Q: How does a binder grip a mostly helical site where positively charged arginines and lysines lie among aromatic rings? The target is a DUF2493 domain-containing protein from Arcobacteraceae, and the design is a 94-residue minibinder.

Target: MSNVAIIGSRDFKNKELLDTTMKKIKEQNDITKIISGGAKGADTIGVQWANKNNIETLVFYPDFKKHKRAYHFRNRQIVIQSDLIVAFWNGYSTGTKYTINFAKTLEKEVIVVKY

Starting binder: SLEKKLKKKYDKLDMKLDKILVEAMDLEDEVEENKGKKKKVKKLEKRIKELQKELDKIDRKMNRLLRIMDVLGIEVSPQDKANGGLGKKSPYFN

The two are predicted to dock like this:
Amino acid sequence: MSNVAIIGSRDFKNKELLDTTMKKIKEQNDITKIISGGAKGADTIGVQWANKNNIETLVFYPDFKKHKRAYHFRNRQIVIQSDLIVAFWNGYSTGTKYTINFAKTLEKEVIVVKY
Amino acid sequence: SLEKKLKKKYDKLDMKLDKILVEAMDLEDEVEENKGKKKKVKKLEKRIKELQKELDKIDRKMNRLLRIMDVLGIEVSPQDKANGGLGKKSPYFN
Repeated sequence: MSNVAIIGSRDFKNKELLDTTMKKIKEQNDITKIISGGAKGADTIGVQWANKNNIETLVFYPDFKKHKRAYHFRNRQIVIQSDLIVAFWNGYSTGTKYTINFAKTLEKEVIVVKY
Repeated sequence: SLEKKLKKKYDKLDMKLDKILVEAMDLEDEVEENKGKKKKVKKLEKRIKELQKELDKIDRKMNRLLRIMDVLGIEVSPQDKANGGLGKKSPYFN
């Protein structure tokens, strides 16, 4: 029973790679929820995948009315709420790099799919 | 106390890390907005890489502090790490 985050770089467009990756993870894990940040790219494609597979989603949007650092707060909430983080990373985007590093600091399981 | 000093240092590094991350993300948006302006994009990407190197340095310092606190028996919860203030609620949550 796992909450699984699907995060990644905003330029990610490879729906087939995400589908193949997540099918393998679903075979190995009983996924309770897909956690997302609601950004374009991997976040959005991940929500679409969850919907196709009838898996509940939890989306953390930045809330600039509540938070001066809304992006960082949102990214941290994604990690805290997740048991497994699956990151589709272009190898250089800083937001995804930070989220991966934060997840490792909290000793969360992280799968990085570099593209 | 030593515990307070170590946690204060961790919190300061975490705040600096957040500032670097915001600046880098803003610059990455600026790169996207300026596609086709090769010289401008190259300058922006150089700055982003500099910020990523500083982020890595800060992350290593923070991890060293966590190891020191662990050796000293100082507990740091995952929620405290996430809030950016060890043992304090973030002003952004309340």

A: It has to accommodate charges that are costly to bury alongside rings that favor burial. Every structure and binding verdict here comes from computation, not measurement. Each variant is compared with the parent sequence, meaning the best design so far, and every mutation is in the binder.

Q: Binder E28, in helix 1, rests against target S93 and hydrogen-bonds to the backbone and side chain of T94. What is the verdict on E28R?

A: Strongly detrimental, by prediction. No reliable bound arrangement emerges, perhaps because arginine cannot accept hydrogen bonds as glutamate does and brings positive charge to a basic site.

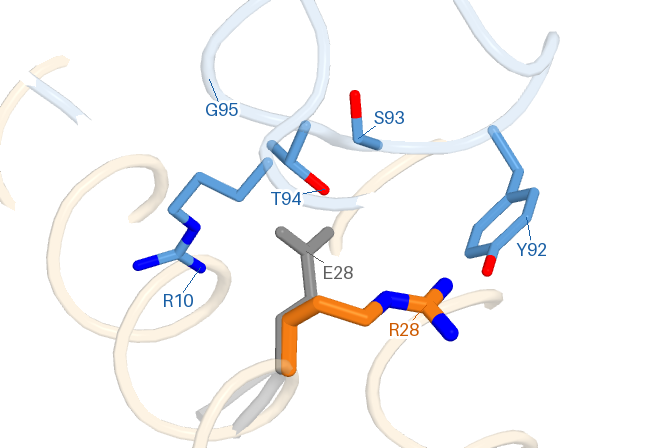
E28R laid onto the parent's pose near target R10, S93 and T94, with the old side chain gray, the new one orange and target residues blue. Throughout, dashed lines are the polar contacts of just the one model drawn; the text counts only contacts that most of the models share.

Q: Consider A82L in helix 3. The alanine touches target I80 and F102, and its backbone hydrogen-bonds to R76. Does the mutation raise, lower or preserve binding?

A: It preserves predicted binding. Leucine only grazes target I80, but the binder shifts, gaining a backbone hydrogen bond from M25 to target R10 and contact between Q79 and target F73. These may compensate.

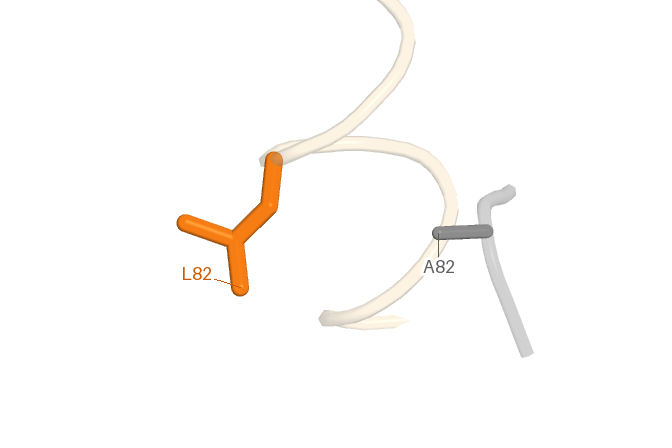
A82L with the old binder laid onto the new pose and no target residue near enough to draw.

Q: Binder D18, in helix 1, lies against target H72 and forms a salt bridge with R69. Is the D18Q variant predicted to bind more strongly?

A: No, it appears to bind far more weakly, and no dependable complex is modelled. Losing the salt bridge while lengthening the side chain may be too much for this parent sequence, though there are no trustworthy contacts to confirm that.

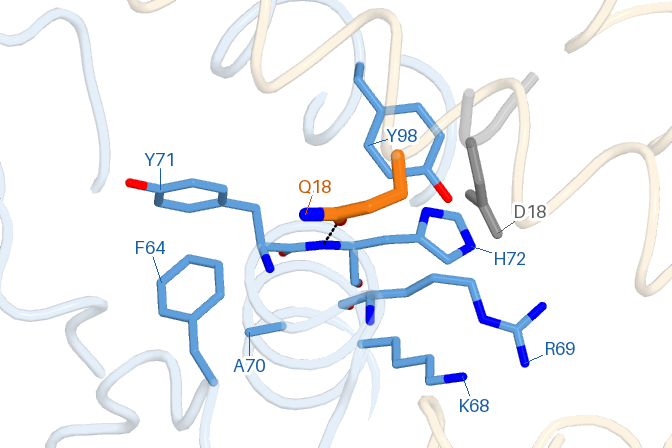
D18Q with target K68, R69, Y71, H72 and Y98.

Q: Binder F93 sits in a loop against target F73. Verdict on F93N?

A: Neutral in the predictions. Asparagine finds no lasting partner, the binder moves, and its M25 backbone gains a hydrogen bond to target R10. The ring contact seems dispensable.

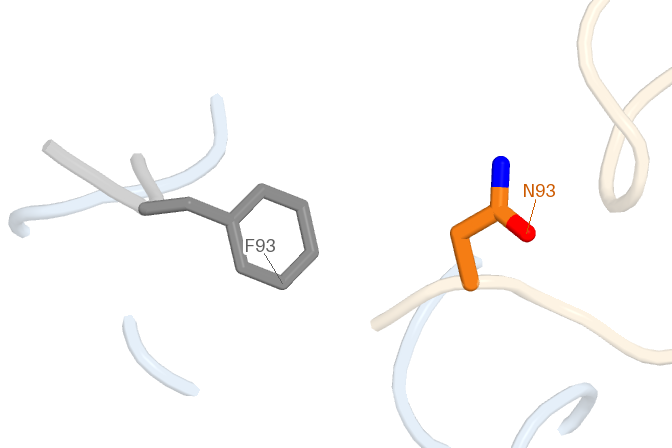
F93N with the old binder superposed on the new pose and no target residue within drawing range.

Q: Consider K81L in helix 3, where lysine leans on target L106. What happens to binding?

A: Predicted binding rises greatly, and this variant becomes the parent sequence. Leucine packs against target F102 while its backbone hydrogen-bonds to R76, and binder N63 gains a hydrogen bond to target T105. A nonpolar side chain probably suits this hydrophobic patch better than a charged one.

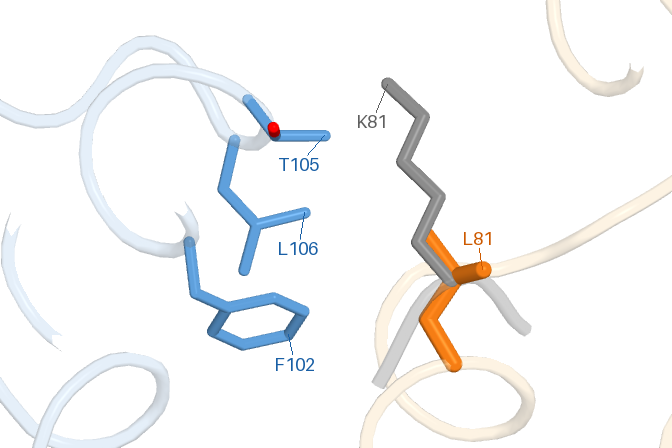
K81L with target F102, T105 and L106.

Q: With K81L in place, binder D18 touches target R69 and H72 without a salt bridge. Is D18N predicted to bind more strongly?

A: No, it appears comparable. Asparagine keeps the same neighbors, and binder Y92 and F93 gain contact with target F73. The charge at position 18 seems unnecessary in this background.

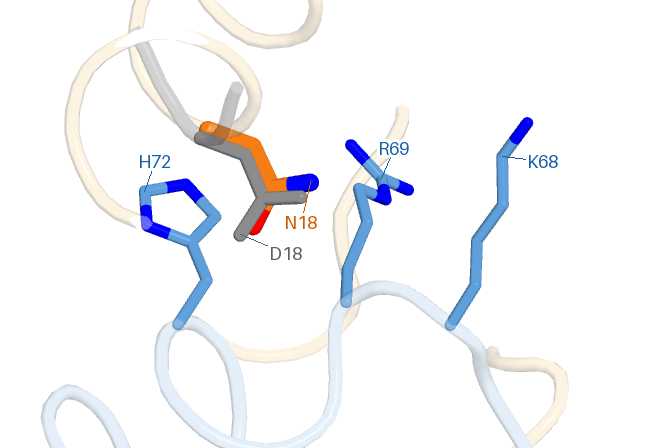
D18N with target K68, R69 and H72.

Q: Binder loop residue F93 has no persistent target contact in this parent sequence. Verdict on F93K?

A: Neutral, as computed. Lysine also stays unengaged, so there is probably little to lose or gain.

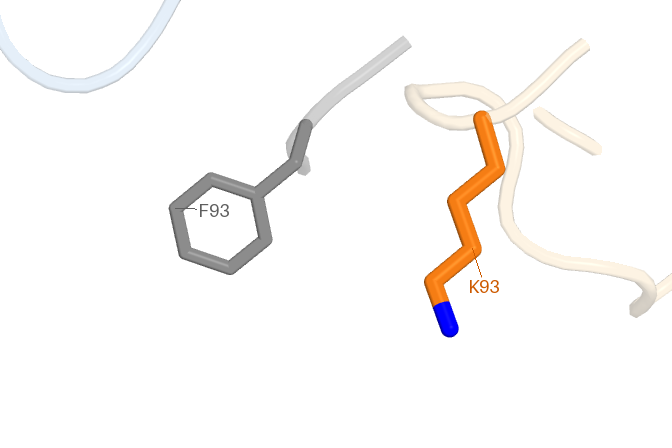
F93K with the old binder overlaid on the new pose and no target residue close enough to show.

Q: Consider Y10E in helix 1, where tyrosine only brushes target R76. Does it raise, lower or preserve binding?

A: It sharply lowers predicted binding. Glutamate makes no stable contact, and the binder repositions. Its L17 gains contact with target H72, and its D18 hydrogen-bonds to the target backbone at Y71 and H72. However, binder L81 loses target R76 and F102, and binder N63 loses target T105. The tyrosine may help maintain the overall arrangement.

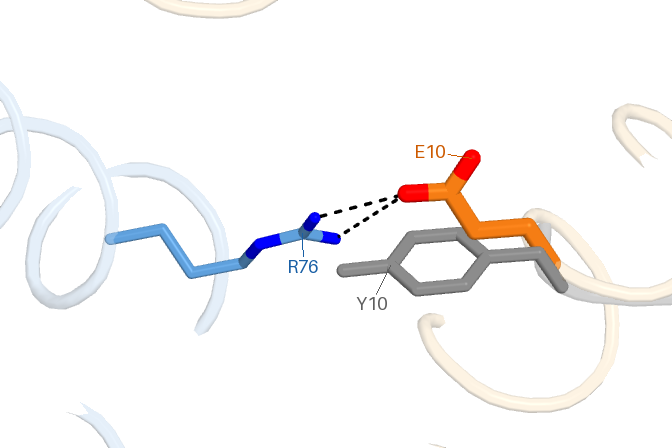
Y10E near target R76, with the old binder laid onto the new pose.

Q: Back at the binder's unengaged F93, is F93T predicted to bind more strongly?

A: No, it looks about the same. Threonine makes no consistent contact either, suggesting that side-chain size matters little here.

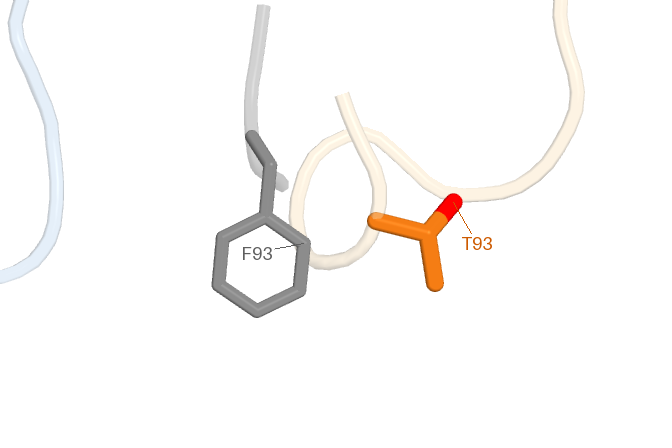
F93T with the old binder placed on the new pose and no target residue near enough to draw.

Q: And the verdict on F93R, at that same free loop position?

A: Predicted to be neutral. Arginine does not settle on the target. Binder E45 and I48 pick up contact with target Y92, without evident benefit.

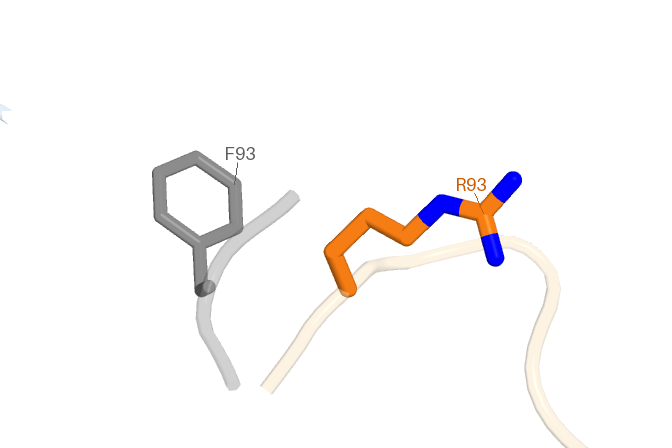
F93R with the old binder superposed on the new pose and no target residue in drawing range.

Q: Consider M25E in helix 1. Methionine lies against target Y71, and its backbone hydrogen-bonds to R10. How does binding respond?

A: Modelled binding is preserved, although glutamate only skims target Y71 and G95. The methionine's contacts apparently contribute little in this parent sequence.

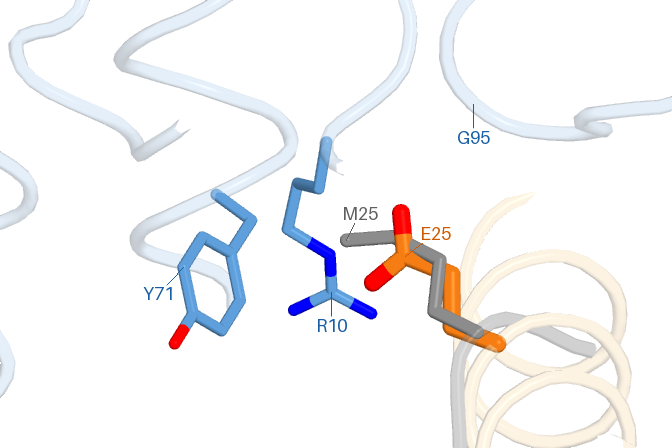
M25E with target R10, Y71 and G95.

Q: Binder M62, in helix 2, just reaches target R76. Is M62T expected to bind more strongly?

A: No, it appears comparable. Threonine has no regular target partner, while binder P78 gains contact with target I80. Position 62 seems peripheral.

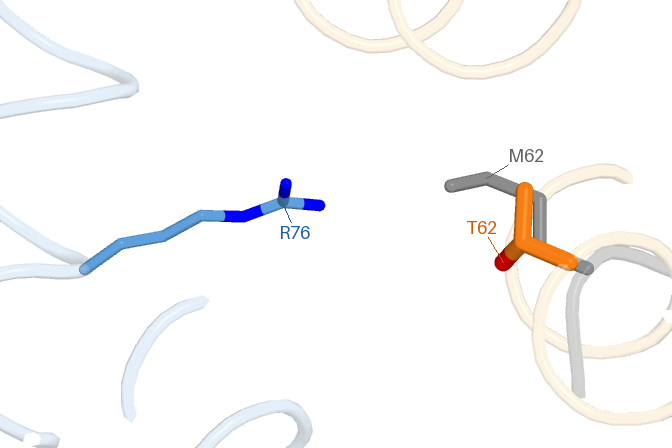
M62T with target R76.

Q: Binder E28 still touches target S93 and hydrogen-bonds to T94. Verdict on E28Q?

A: Detrimental to predicted binding. Glutamine bonds to the backbone of target Y92 instead, and binder Q52 also leaves target T94 for G91 and Y92. Together with E28R, this suggests that the carboxylate helps organize the hydrogen bonds around target T94.

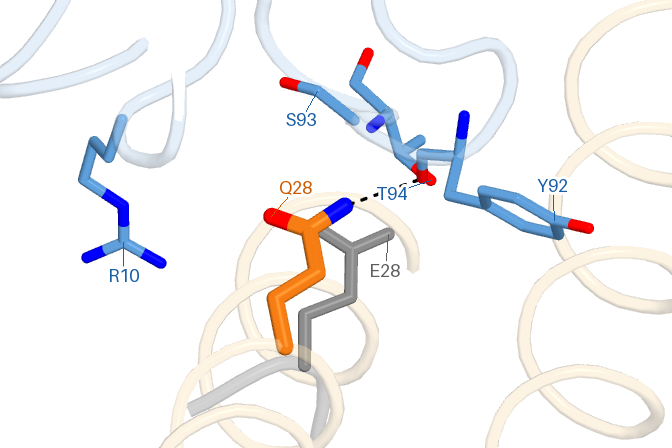
E28Q with target R10, Y92, S93 and T94.

Q: Consider L55R in helix 2, where leucine lightly touches target T94 and N101. Does it raise, lower or preserve binding?

A: It lowers computed binding. Arginine lies against target K97, which loses its salt bridge to binder D56. The added positive charge plausibly disturbs that pair.

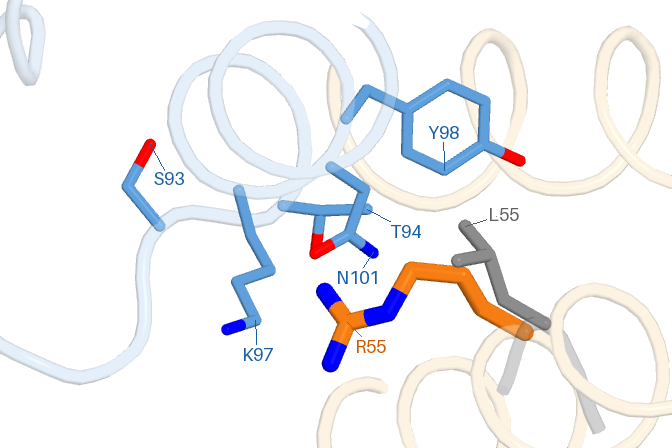
L55R with target T94, K97, Y98 and N101.

Q: Binder L17, in helix 1, rests on target Y98. Is L17F predicted to bind more strongly?

A: Yes, it appears to, and K81L+L17F becomes the parent sequence. Phenylalanine reaches both target H72 and Y98, so the broader ring may fill the space between them better. Binder L21 trades target Y98 for H72, and binder Y10 and Q52 gain hydrogen bonds to target R76 and Y98, respectively. Binder D14 gives up a salt bridge to target R69.

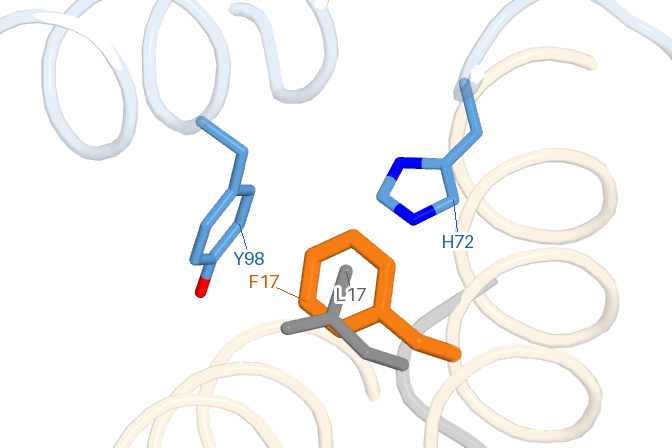
L17F with target H72 and Y98.

Q: Binder A82, in helix 3, now sits against target R76 and Q77. Verdict on A82W?

A: Predicted to be severely detrimental. Tryptophan contacts target F73 instead, and binder Y92 loses that ring. Binder Q79 and L21 also lose target Q77 and H72, respectively, although binder D11 and D14 gain salt bridges to target R69. Since leucine is tolerated in the starting design, the likely problem is tryptophan's greater bulk.

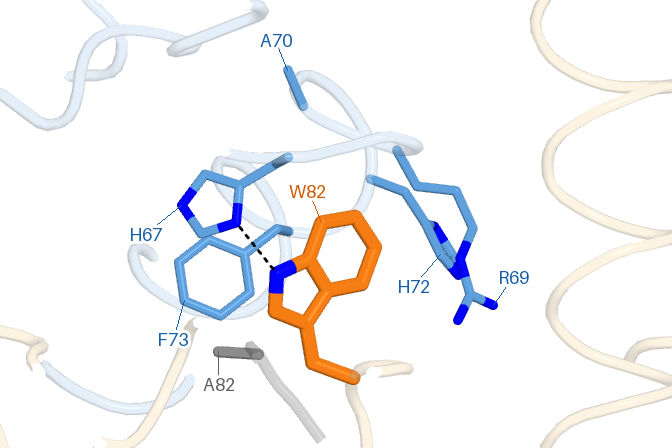
A82W near target H67, R69, H72 and F73, with the old binder laid onto the new pose.

Q: Consider D14G in helix 1. Aspartate forms a salt bridge with target R76, hydrogen-bonds to H72 and touches F73. What does the mutation do to binding?

A: It greatly lowers predicted binding. Glycine scarcely reaches target R69, and the binder shifts. New contacts form, including a salt bridge from binder D11 to target R69, but binder Q79 and L81 lose their hydrogen bonds to target Q77 and R76. The mutation probably removes an anchor, and glycine may also loosen the helix.

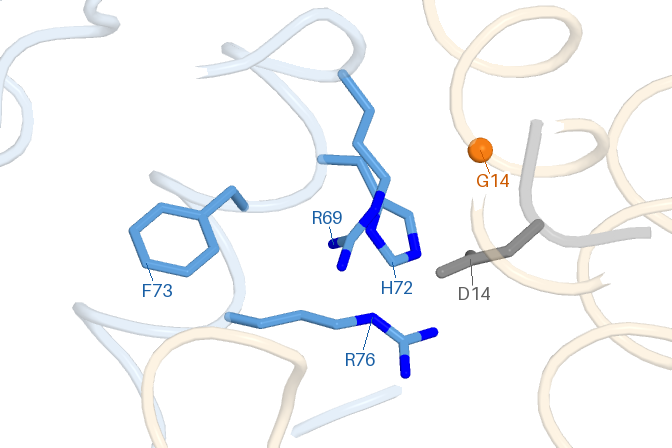
D14G with target R69, H72, F73 and R76.

Q: Binder D18 now touches only target H72. Is the D18V variant predicted to bind more strongly?

A: Yes, it appears to bind more strongly, and D18V joins the parent sequence. Valine packs against target F73. Binder V22 and M25 meet target K68, which also forms a salt bridge with binder D26. In exchange, binder Y10 and D14 lose hydrogen bonds to target R76 and H72, and binder F17 leaves target H72.

With aspartate no longer in a salt bridge, a compact nonpolar group may suit these rings better. D18Q and D18N come from different parent sequences, so they are not direct comparisons.

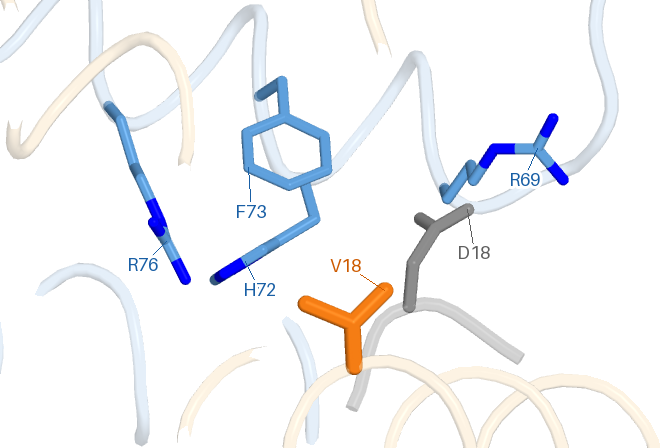
D18V with target R69, H72, F73 and R76.

Q: Which design is best overall?

A: K81L+L17F+D18V, which has a confidently modelled interface and is predicted to bind far better than the start.

Its sequence: SLEKKLKKKYDKLDMKFVKILVEAMDLEDEVEENKGKKKKVKKLEKRIKELQKELDKIDRKMNRLLRIMDVLGIEVSPQDLANGGLGKKSPYFN

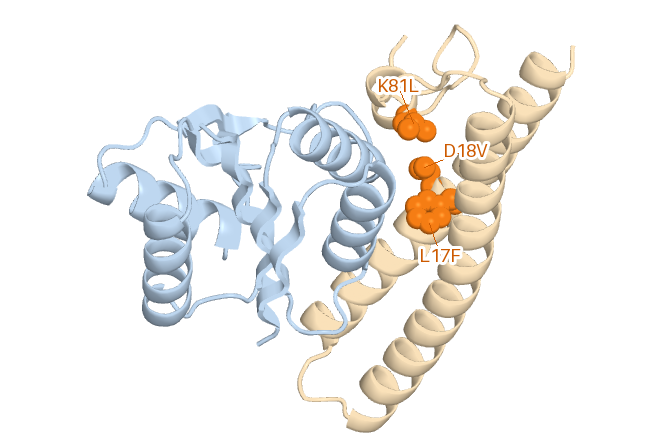
The whole final complex, with the target pale blue, the binder pale orange and the side chains changed by K81L+L17F+D18V as orange spheres.

Q: What does this target want from a binder?

A: The predictions favor nonpolar side chains on its aromatic rings: binder F17 on target Y98, binder V18 on target F73 and binder L81 on target F102. Around these they favor well-placed carboxylates, with binder D14 paired to target R76, binder E28 hydrogen-bonded to target T94 and, on less direct evidence, binder D56 paired to target K97.

On the binder, they favor keeping Y10 despite its sparse contact, and avoiding glycine at 14, arginine or glutamine at 28, arginine at 55 and tryptophan at 82. Glutamine at 18 is disfavored, at least in the starting design. Positions 25, 62 and especially 93 tolerate the replacements tried.